Mutating an antibody Fv against a Rhodohalobacter DUF433 protein

The target is a DUF433 domain-containing protein from Rhodohalobacter.

Target sequence: MAPGNNPIEKRKDVLGGTPVFKSTRVPVSTFFEYLELGHTINDFLNDFPTVSREQAIQVLEKFKDQLLQPQ

Starting Fv, with heavy (HC) and light (LC) chains each numbered sequentially: VH: EVQLVESGAEVKKPGSSVKVSCMASGGTFNKLAISWVRQAPGQGLEWMGGIIAGPGTANYAQKFQGRVTITADASTSTVYMELSSLRSEDTAVYYCARVRPFPRGDDVSYGLDVWGQGTTVTVSS VL: QSALTQPASLSGSPGQSITISCSGSSSEFGGYNYISWYQQHPGKAPKLIIYDVSKRPSGVSDRLSGSKSGTTASLTISGLQAEDEADYYCSSSPSIKSFVFGGGTKLTVL

In silico complex, binder last:
Amino acid sequence: MAPGNNPIEKRKDVLGGTPVFKSTRVPVSTFFEYLELGHTINDFLNDFPTVSREQAIQVLEKFKDQLLQPQ
Amino acid sequence: EVQLVESGAEVKKPGSSVKVSCMASGGTFNKLAISWVRQAPGQGLEWMGGIIAGPGTANYAQKFQGRVTITADASTSTVYMELSSLRSEDTAVYYCARVRPFPRGDDVSYGLDVWGQGTTVTVSS
Amino acid sequence: QSALTQPASLSGSPGQSITISCSGSSSEFGGYNYISWYQQHPGKAPKLIIYDVSKRPSGVSDRLSGSKSGTTASLTISGLQAEDEADYYCSSSPSIKSFVFGGGTKLTVL
Repeated sequence: MAPGNNPIEKRKDVLGGTPVFKSTRVPVSTFFEYLELGHTINDFLNDFPTVSREQAIQVLEKFKDQLLQPQ
Repeated sequence: EVQLVESGAEVKKPGSSVKVSCMASGGTFNKLAISWVRQAPGQGLEWMGGIIAGPGTANYAQKFQGRVTITADASTSTVYMELSSLRSEDTAVYYCARVRPFPRGDDVSYGLDVWGQGTTVTVSS
Repeated sequence: QSALTQPASLSGSPGQSITISCSGSSSEFGGYNYISWYQQHPGKAPKLIIYDVSKRPSGVSDRLSGSKSGTTASLTISGLQAEDEADYYCSSSPSIKSFVFGGGTKLTVL
């Protein structure tokens, strides 16, 4: 992930430091829970319009890249 | 509308296990999120754990980690909660409840908006 | 142990308003943006009466209202009636698979 383009932030004053989408109060865990419930990315973005599609895709790419890294 | 029907009352001995069922109807089972909440006599509500039925992914309260297992069976539209190594202090009413997200733009809240009627589990020596 | 603090009991007279408090630490409310409230009559399952701090599900009386200020959420019942006699629980949830309950408040209508 390039510097300054991280889709995730942690701030003590936002949900106790829970990982959120940058510049929002929307937990990244909420995104994954929507997908686990069988919702689409578009369903999530409609419910949380402060999150951009780019940010949601960047989170998926980050997870994918972690899975593809050698352990 | 989603409805939750729990299994009947149980009397158990200390050291044994109990498995309470929660059958869901009126919705798409694989899209349900279910929490288990218990209430000892004269006491408050205590969250035990939860599951998202489709993927079968569960999370447990630290107090119950290692003793509770929550599972889902799509073929019967039923979620199960199994509590092992029972003690007298596990005597309680066990509720299942549906978790619903309530999005509000930049925030989300969650609520337990549908409840089973509860299953009384008595642990007696 | 509950991280959300409620008074153990409260009482009020018919027609009055009463407010039930629910207090958390800064991290509880700063980290958990939402409070929900549950009403439980004796021998019955709890019922969701307030979600998202202040919103009512369909079928819940407009005599019940919720608010939050700082680390304290409040449930207010106006025009108190006999059927309001119940136990009341606040709750917060950091995720769809994690809940915390307050200790509960027994409301008596005298």

Every structure here is a computed model, and every binding outcome is a prediction rather than a measurement.

The first variant changes HC proline 55 to lysine, HC valine 108 to threonine and LC glycine 31 to proline, which likely disfavors complex formation. In the starting template, HC Pro55 rests against target Glu36, HC Val108 meets target Phe48, and LC Gly31 grazes target Leu15 and Gly16. The variant cannot be placed reliably on the target, so contacts cannot tell us which mutation hurts. The template stays.

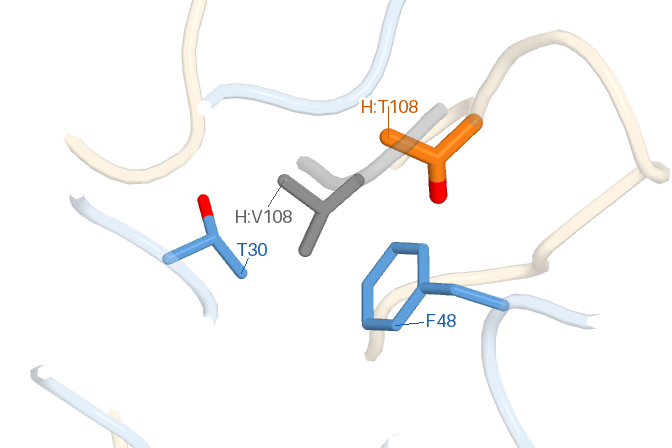
HC valine 108 to threonine near target Thr30 and Phe48, with the old side chain gray, the new one orange and target residues blue. Here and below, any dashes link polar atoms that lie close in one sampled model; the discussion ignores those that don't recur across predictions.

With HC aspartate 107 changed to glutamate, the Fv plausibly binds better in the model. This CDR-H3 residue keeps its salt bridge to target Arg25 and now also lies against that arginine, presumably thanks to the extra methylene. Nearby, HC Asp106 settles against Arg25 too, and HC Pro101 reaches target Tyr34 and Leu37. This becomes the template.

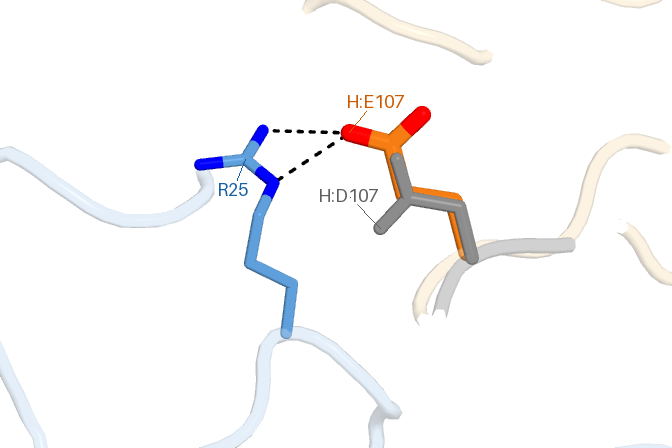
HC aspartate 107 to glutamate beside target Arg25.

Comparing HC lysine 31 to arginine plus HC glycine 105 to arginine with the template, the predicted advantage goes to the variant. Both old residues only skim the target. In CDR-H1, Arg31 leans on target Leu37 and hydrogen bonds to the backbone of target Gly38. In CDR-H3, Arg105 lies against target Pro49 and bonds through its own backbone to target Thr50. Either could supply the gain, and both carry forward.

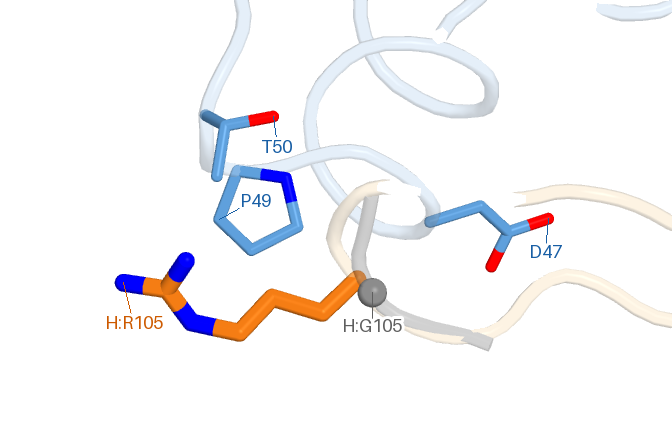
HC glycine 105 to arginine with target Asp47, Pro49 and Thr50.

Against the template, HC arginine 31 to proline likely loses on binding by a wide margin. No dependable bound arrangement emerges. Proline lacks the reach and hydrogen bond donors that arginine offers target Leu37 and Gly38, and it may also distort CDR-H1. HC Arg31 stays.

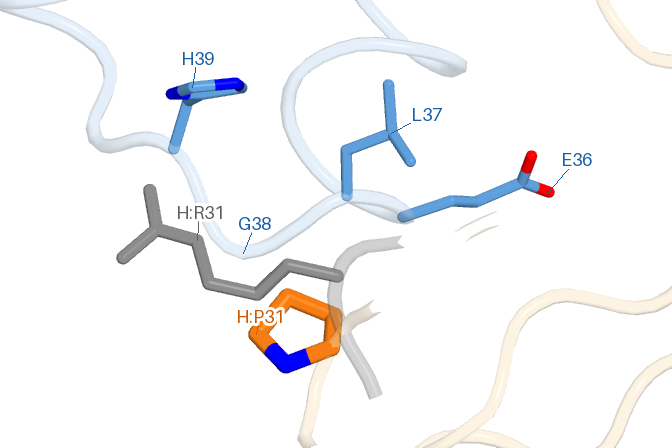
HC arginine 31 to proline with target Glu36, Leu37, Gly38 and His39.

The variant bearing HC arginine 105 to methionine and HC aspartate 106 to glutamate is predicted to underperform the template badly. HC Met105 still touches target Pro49 but loses the backbone bond to target Thr50. HC Glu106 keeps the aspartate's hydrogen bonds and adds contact with target Val26, yet other CDR-H3 residues lose their packing against target Tyr34, Arg25 and Pro27. The pair may push the loop out of position, and neither is kept.

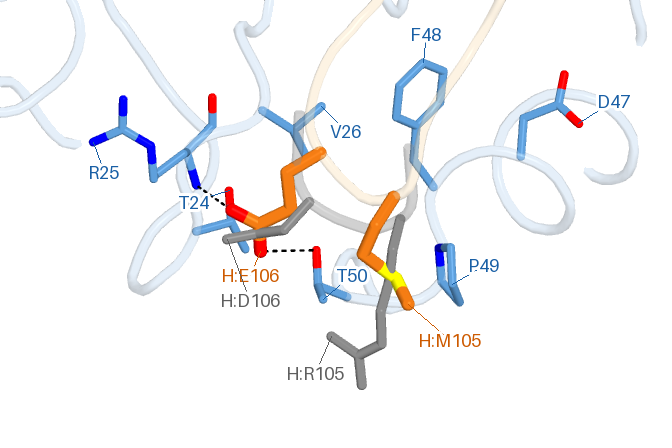
HC arginine 105 to methionine and aspartate 106 to glutamate, with target Thr24 to Val26 and Asp47 to Thr50.

Carrying HC valine 108 to threonine alone, the Fv is expected to bind far more weakly than the template. Valine nestles against target Pro27, Thr30 and Phe48, while threonine retains only Phe48. The two are nearly the same size, so the likely problem is a hydroxyl replacing a methyl on a largely nonpolar patch. The valine stays.

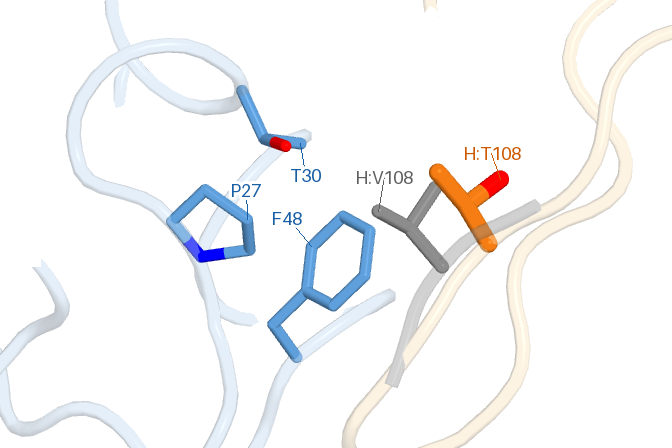
HC valine 108 to threonine with target Pro27, Thr30 and Phe48.

Changing HC isoleucine 52 to asparagine and LC asparagine 33 to glutamate likely disfavors complex formation strongly. In the template, Ile52 of CDR-H2 sits against target Glu36, and Asn33 of CDR-L1 just brushes target Arg25. An acid near that arginine sounds attractive, but the variant yields no trustworthy complex, leaving the cause open. Both are dropped.

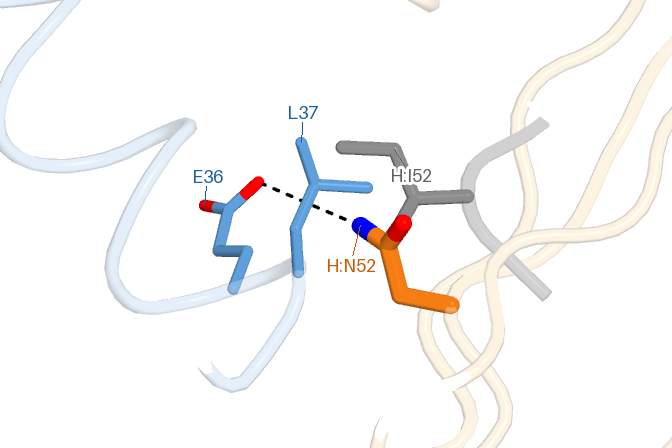
HC isoleucine 52 to asparagine beside target Glu36 and Leu37.

With HC arginine 105 changed to tyrosine and HC tyrosine 110 to valine, modelled binding is much worse. The new contacts are too uncertain to read. However, valine cannot reproduce the hydrogen bonds from HC Tyr110 to target Thr30 and Glu33, and replacing HC Arg105 may disturb the hold on target Pro49 and Thr50. The template is unchanged.

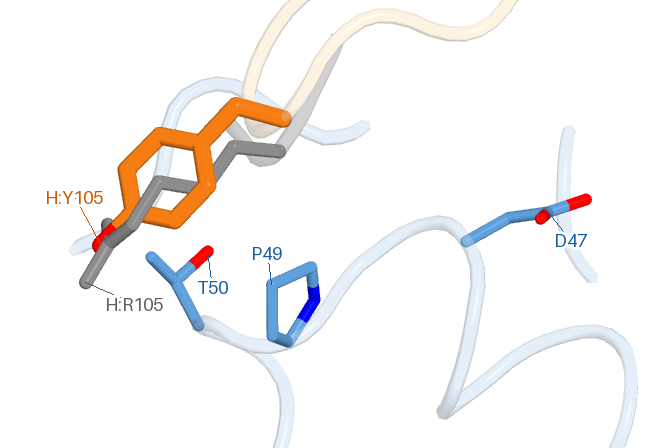
HC arginine 105 to tyrosine with target Asp47, Pro49 and Thr50.

Set HC alanine 33 to isoleucine, LC tyrosine 34 to tryptophan and LC isoleucine 96 to leucine against the template, and the template has a large predicted advantage. HC Ile33 gains contact with target Leu37, but LC Trp34 lets go of target Leu15. LC Leu96 loses both Leu37 and its backbone bond to target Glu33, and HC Arg31 no longer bonds to target Gly38. Added bulk may be shifting the whole fit. None is kept.

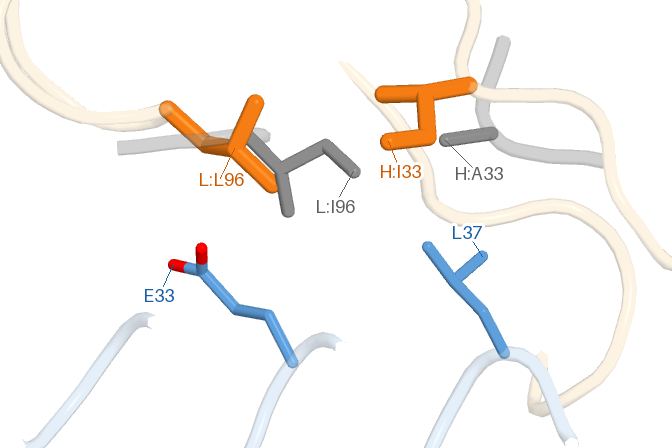
LC isoleucine 96 to leucine and HC alanine 33 to isoleucine, with target Glu33 and Leu37.

Against the template, HC proline 101 to isoleucine, HC aspartate 106 to asparagine and HC valine 108 to isoleucine together likely win on binding. HC Ile101 covers target Tyr34 and Leu37, where proline reached only Tyr34. HC Asn106 keeps the hydrogen bonds to target Thr50 and the Arg25 backbone, suggesting that they need no negative charge, and HC Ile108 touches the same residues as valine. Elsewhere, HC Arg105 gains a backbone bond with target Asp47 and LC Lys97 a salt bridge with target Glu36, while HC Tyr110 loses its bond to target Thr30. The credit cannot be divided, and all three enter the template.

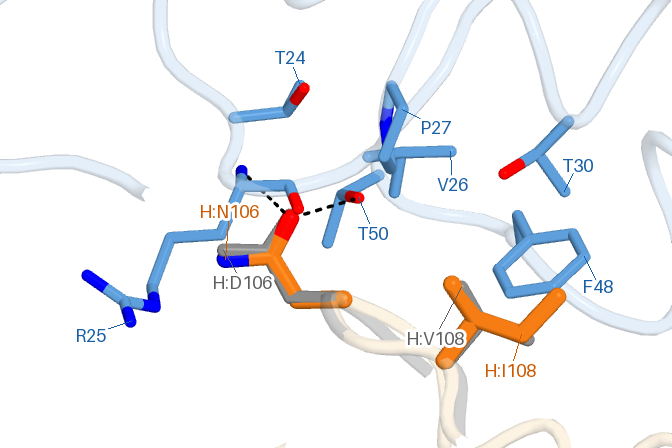
HC aspartate 106 to asparagine and valine 108 to isoleucine, with target Thr24 to Pro27, Thr30, Phe48 and Thr50.

The variant bearing LC asparagine 33 to serine is predicted to perform about like the template. Asparagine hardly reaches target Arg25 and serine makes no lasting contact, so little seems to be at stake. The asparagine stays.

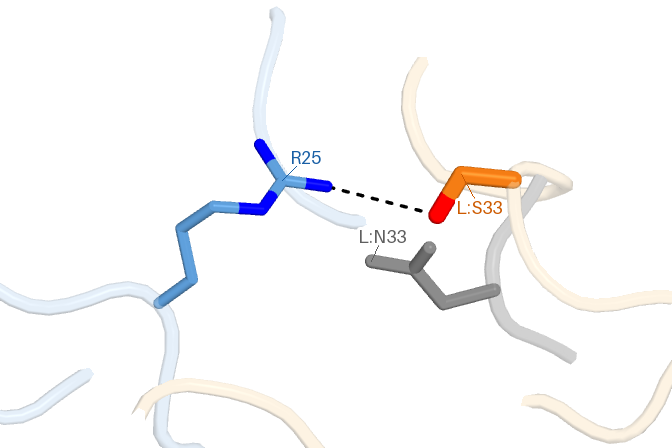
LC asparagine 33 to serine near target Arg25.

Carrying HC asparagine 106 to glutamine and HC glutamate 107 to tryptophan, the Fv forms a weaker computed interaction than the template. HC Gln106 keeps the bond to the target Arg25 backbone but loses the one to target Thr50, along with contact at target Thr24. HC Trp107 leaves Arg25 and only grazes target Phe48. The backbone bond between HC Arg105 and target Asp47 also goes, suggesting a poorer loop fit. Both are discarded.

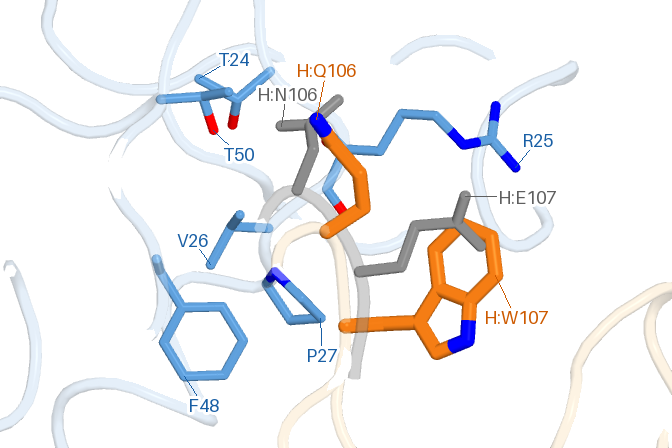
HC asparagine 106 to glutamine and glutamate 107 to tryptophan, with target Thr24 to Pro27, Phe48 and Thr50.

Changing HC proline 103 to lysine and LC serine 95 to arginine likely disfavors complex formation heavily. HC Pro103 rests on target Asp47 and Phe48, while LC Ser95 is only marginally in touch with target Glu33. The variant has no reliable binding geometry, so it is only a guess that CDR-H3 misses the proline's rigid ring. The template stands.

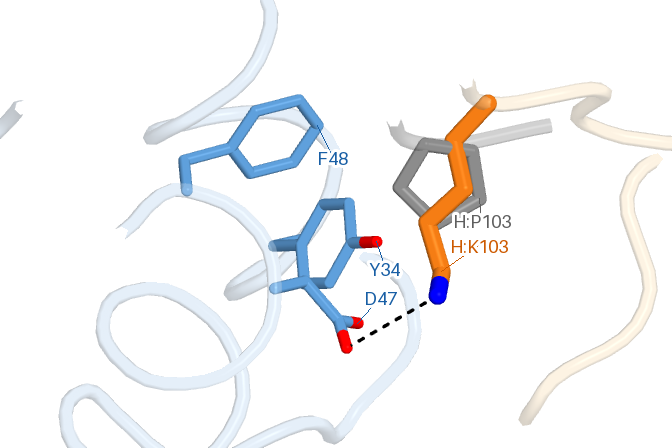
HC proline 103 to lysine with target Tyr34, Asp47 and Phe48.

With HC isoleucine 108 returned to valine and LC isoleucine 96 changed to leucine, the Fv plausibly binds better in the model. Both positions keep their contacts. This time LC Leu96 holds target Glu33 and Leu37, so its earlier losses probably depended on the accompanying mutations. HC Tyr110 regains its hydrogen bond to target Thr30 and LC Tyr34 gains one to target Arg25. These may outweigh losing the LC Lys97 salt bridge and the contact between HC Ile52 and target Leu37. Both mutations join the template.

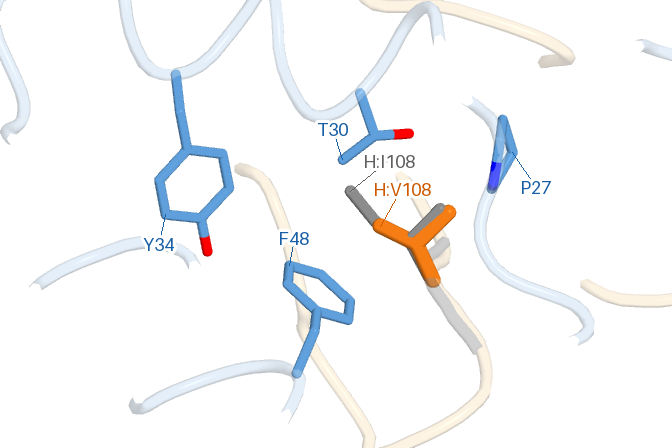
HC isoleucine 108 to valine with target Pro27, Thr30, Tyr34 and Phe48.

Comparing HC arginine 105 to methionine plus HC glutamate 107 to tryptophan with the template, the predicted advantage goes to the template. HC Met105 holds target Pro49 and Thr50 but loses the backbone bond with target Asp47. HC Trp107 gives up both the packing and the salt bridge at target Arg25, a plausible cost of removing the acid. That arginine also trades its bond with LC Tyr34 for one with the LC Gly31 backbone. Neither mutation is kept.

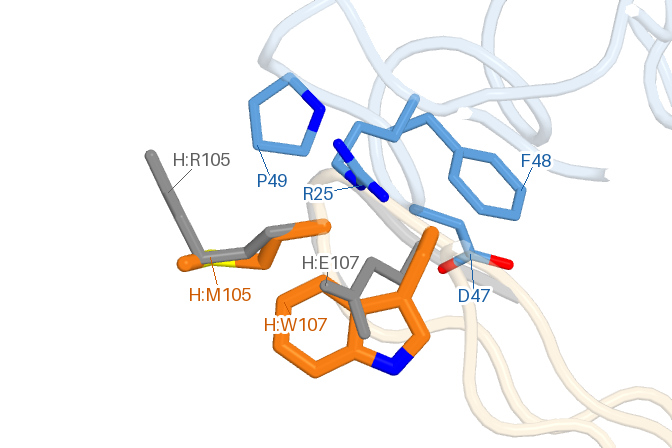
HC arginine 105 to methionine and glutamate 107 to tryptophan, with target Arg25, Asp47, Phe48 and Pro49.

The best design overall is predicted to bind far better than the start, and its modelled interface is confident. It carries HC Arg31, Ile101, Arg105, Asn106 and Glu107, plus LC Leu96.

Final sequence: VH: EVQLVESGAEVKKPGSSVKVSCMASGGTFNRLAISWVRQAPGQGLEWMGGIIAGPGTANYAQKFQGRVTITADASTSTVYMELSSLRSEDTAVYYCARVRIFPRRNEVSYGLDVWGQGTTVTVSS VL: QSALTQPASLSGSPGQSITISCSGSSSEFGGYNYISWYQQHPGKAPKLIIYDVSKRPSGVSDRLSGSKSGTTASLTISGLQAEDEADYYCSSSPSLKSFVFGGGTKLTVL

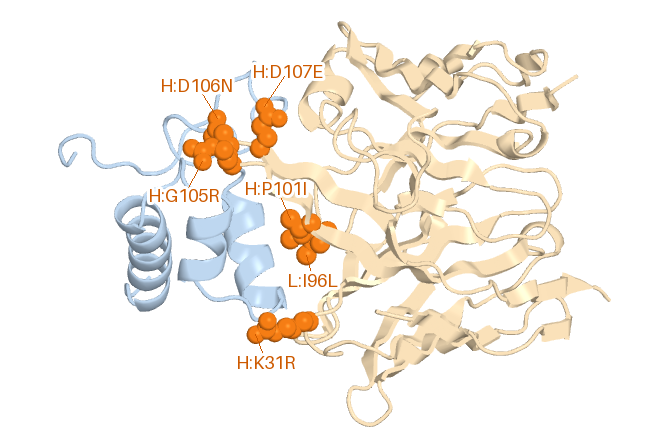
The whole final complex, with the target pale blue, the binder pale orange and side chains that differ from the start as orange spheres.

For this target, the predictions favor an interface carried mainly by CDR-H3. They prefer nonpolar side chains on the target's hydrophobic patches: HC Ile101 on Tyr34 and Leu37, HC Pro103 on Phe48, and HC Val108 on Pro27 and Phe48. Around these they favor polar groups of suitable reach, with HC Glu107 pairing with target Arg25, a short residue at HC 106 bonding to target Thr50 and the Arg25 backbone, and HC Tyr110 bonding to target Thr30 and Glu33. HC Arg105 lies along the target's Asp47 to Thr50 loop, while HC Arg31, LC Tyr34 and LC Leu96 support the fit at target Gly38, Arg25 and Glu33 respectively.

The clearest things to avoid, each predicted to be very costly on its own, are proline at HC 31 and threonine at HC 108. Longer side chains at HC 106, tryptophan at HC 107, methionine at HC 105 and replacing HC Pro103 or Tyr110 also look unfavorable, though that evidence comes only from combined mutations.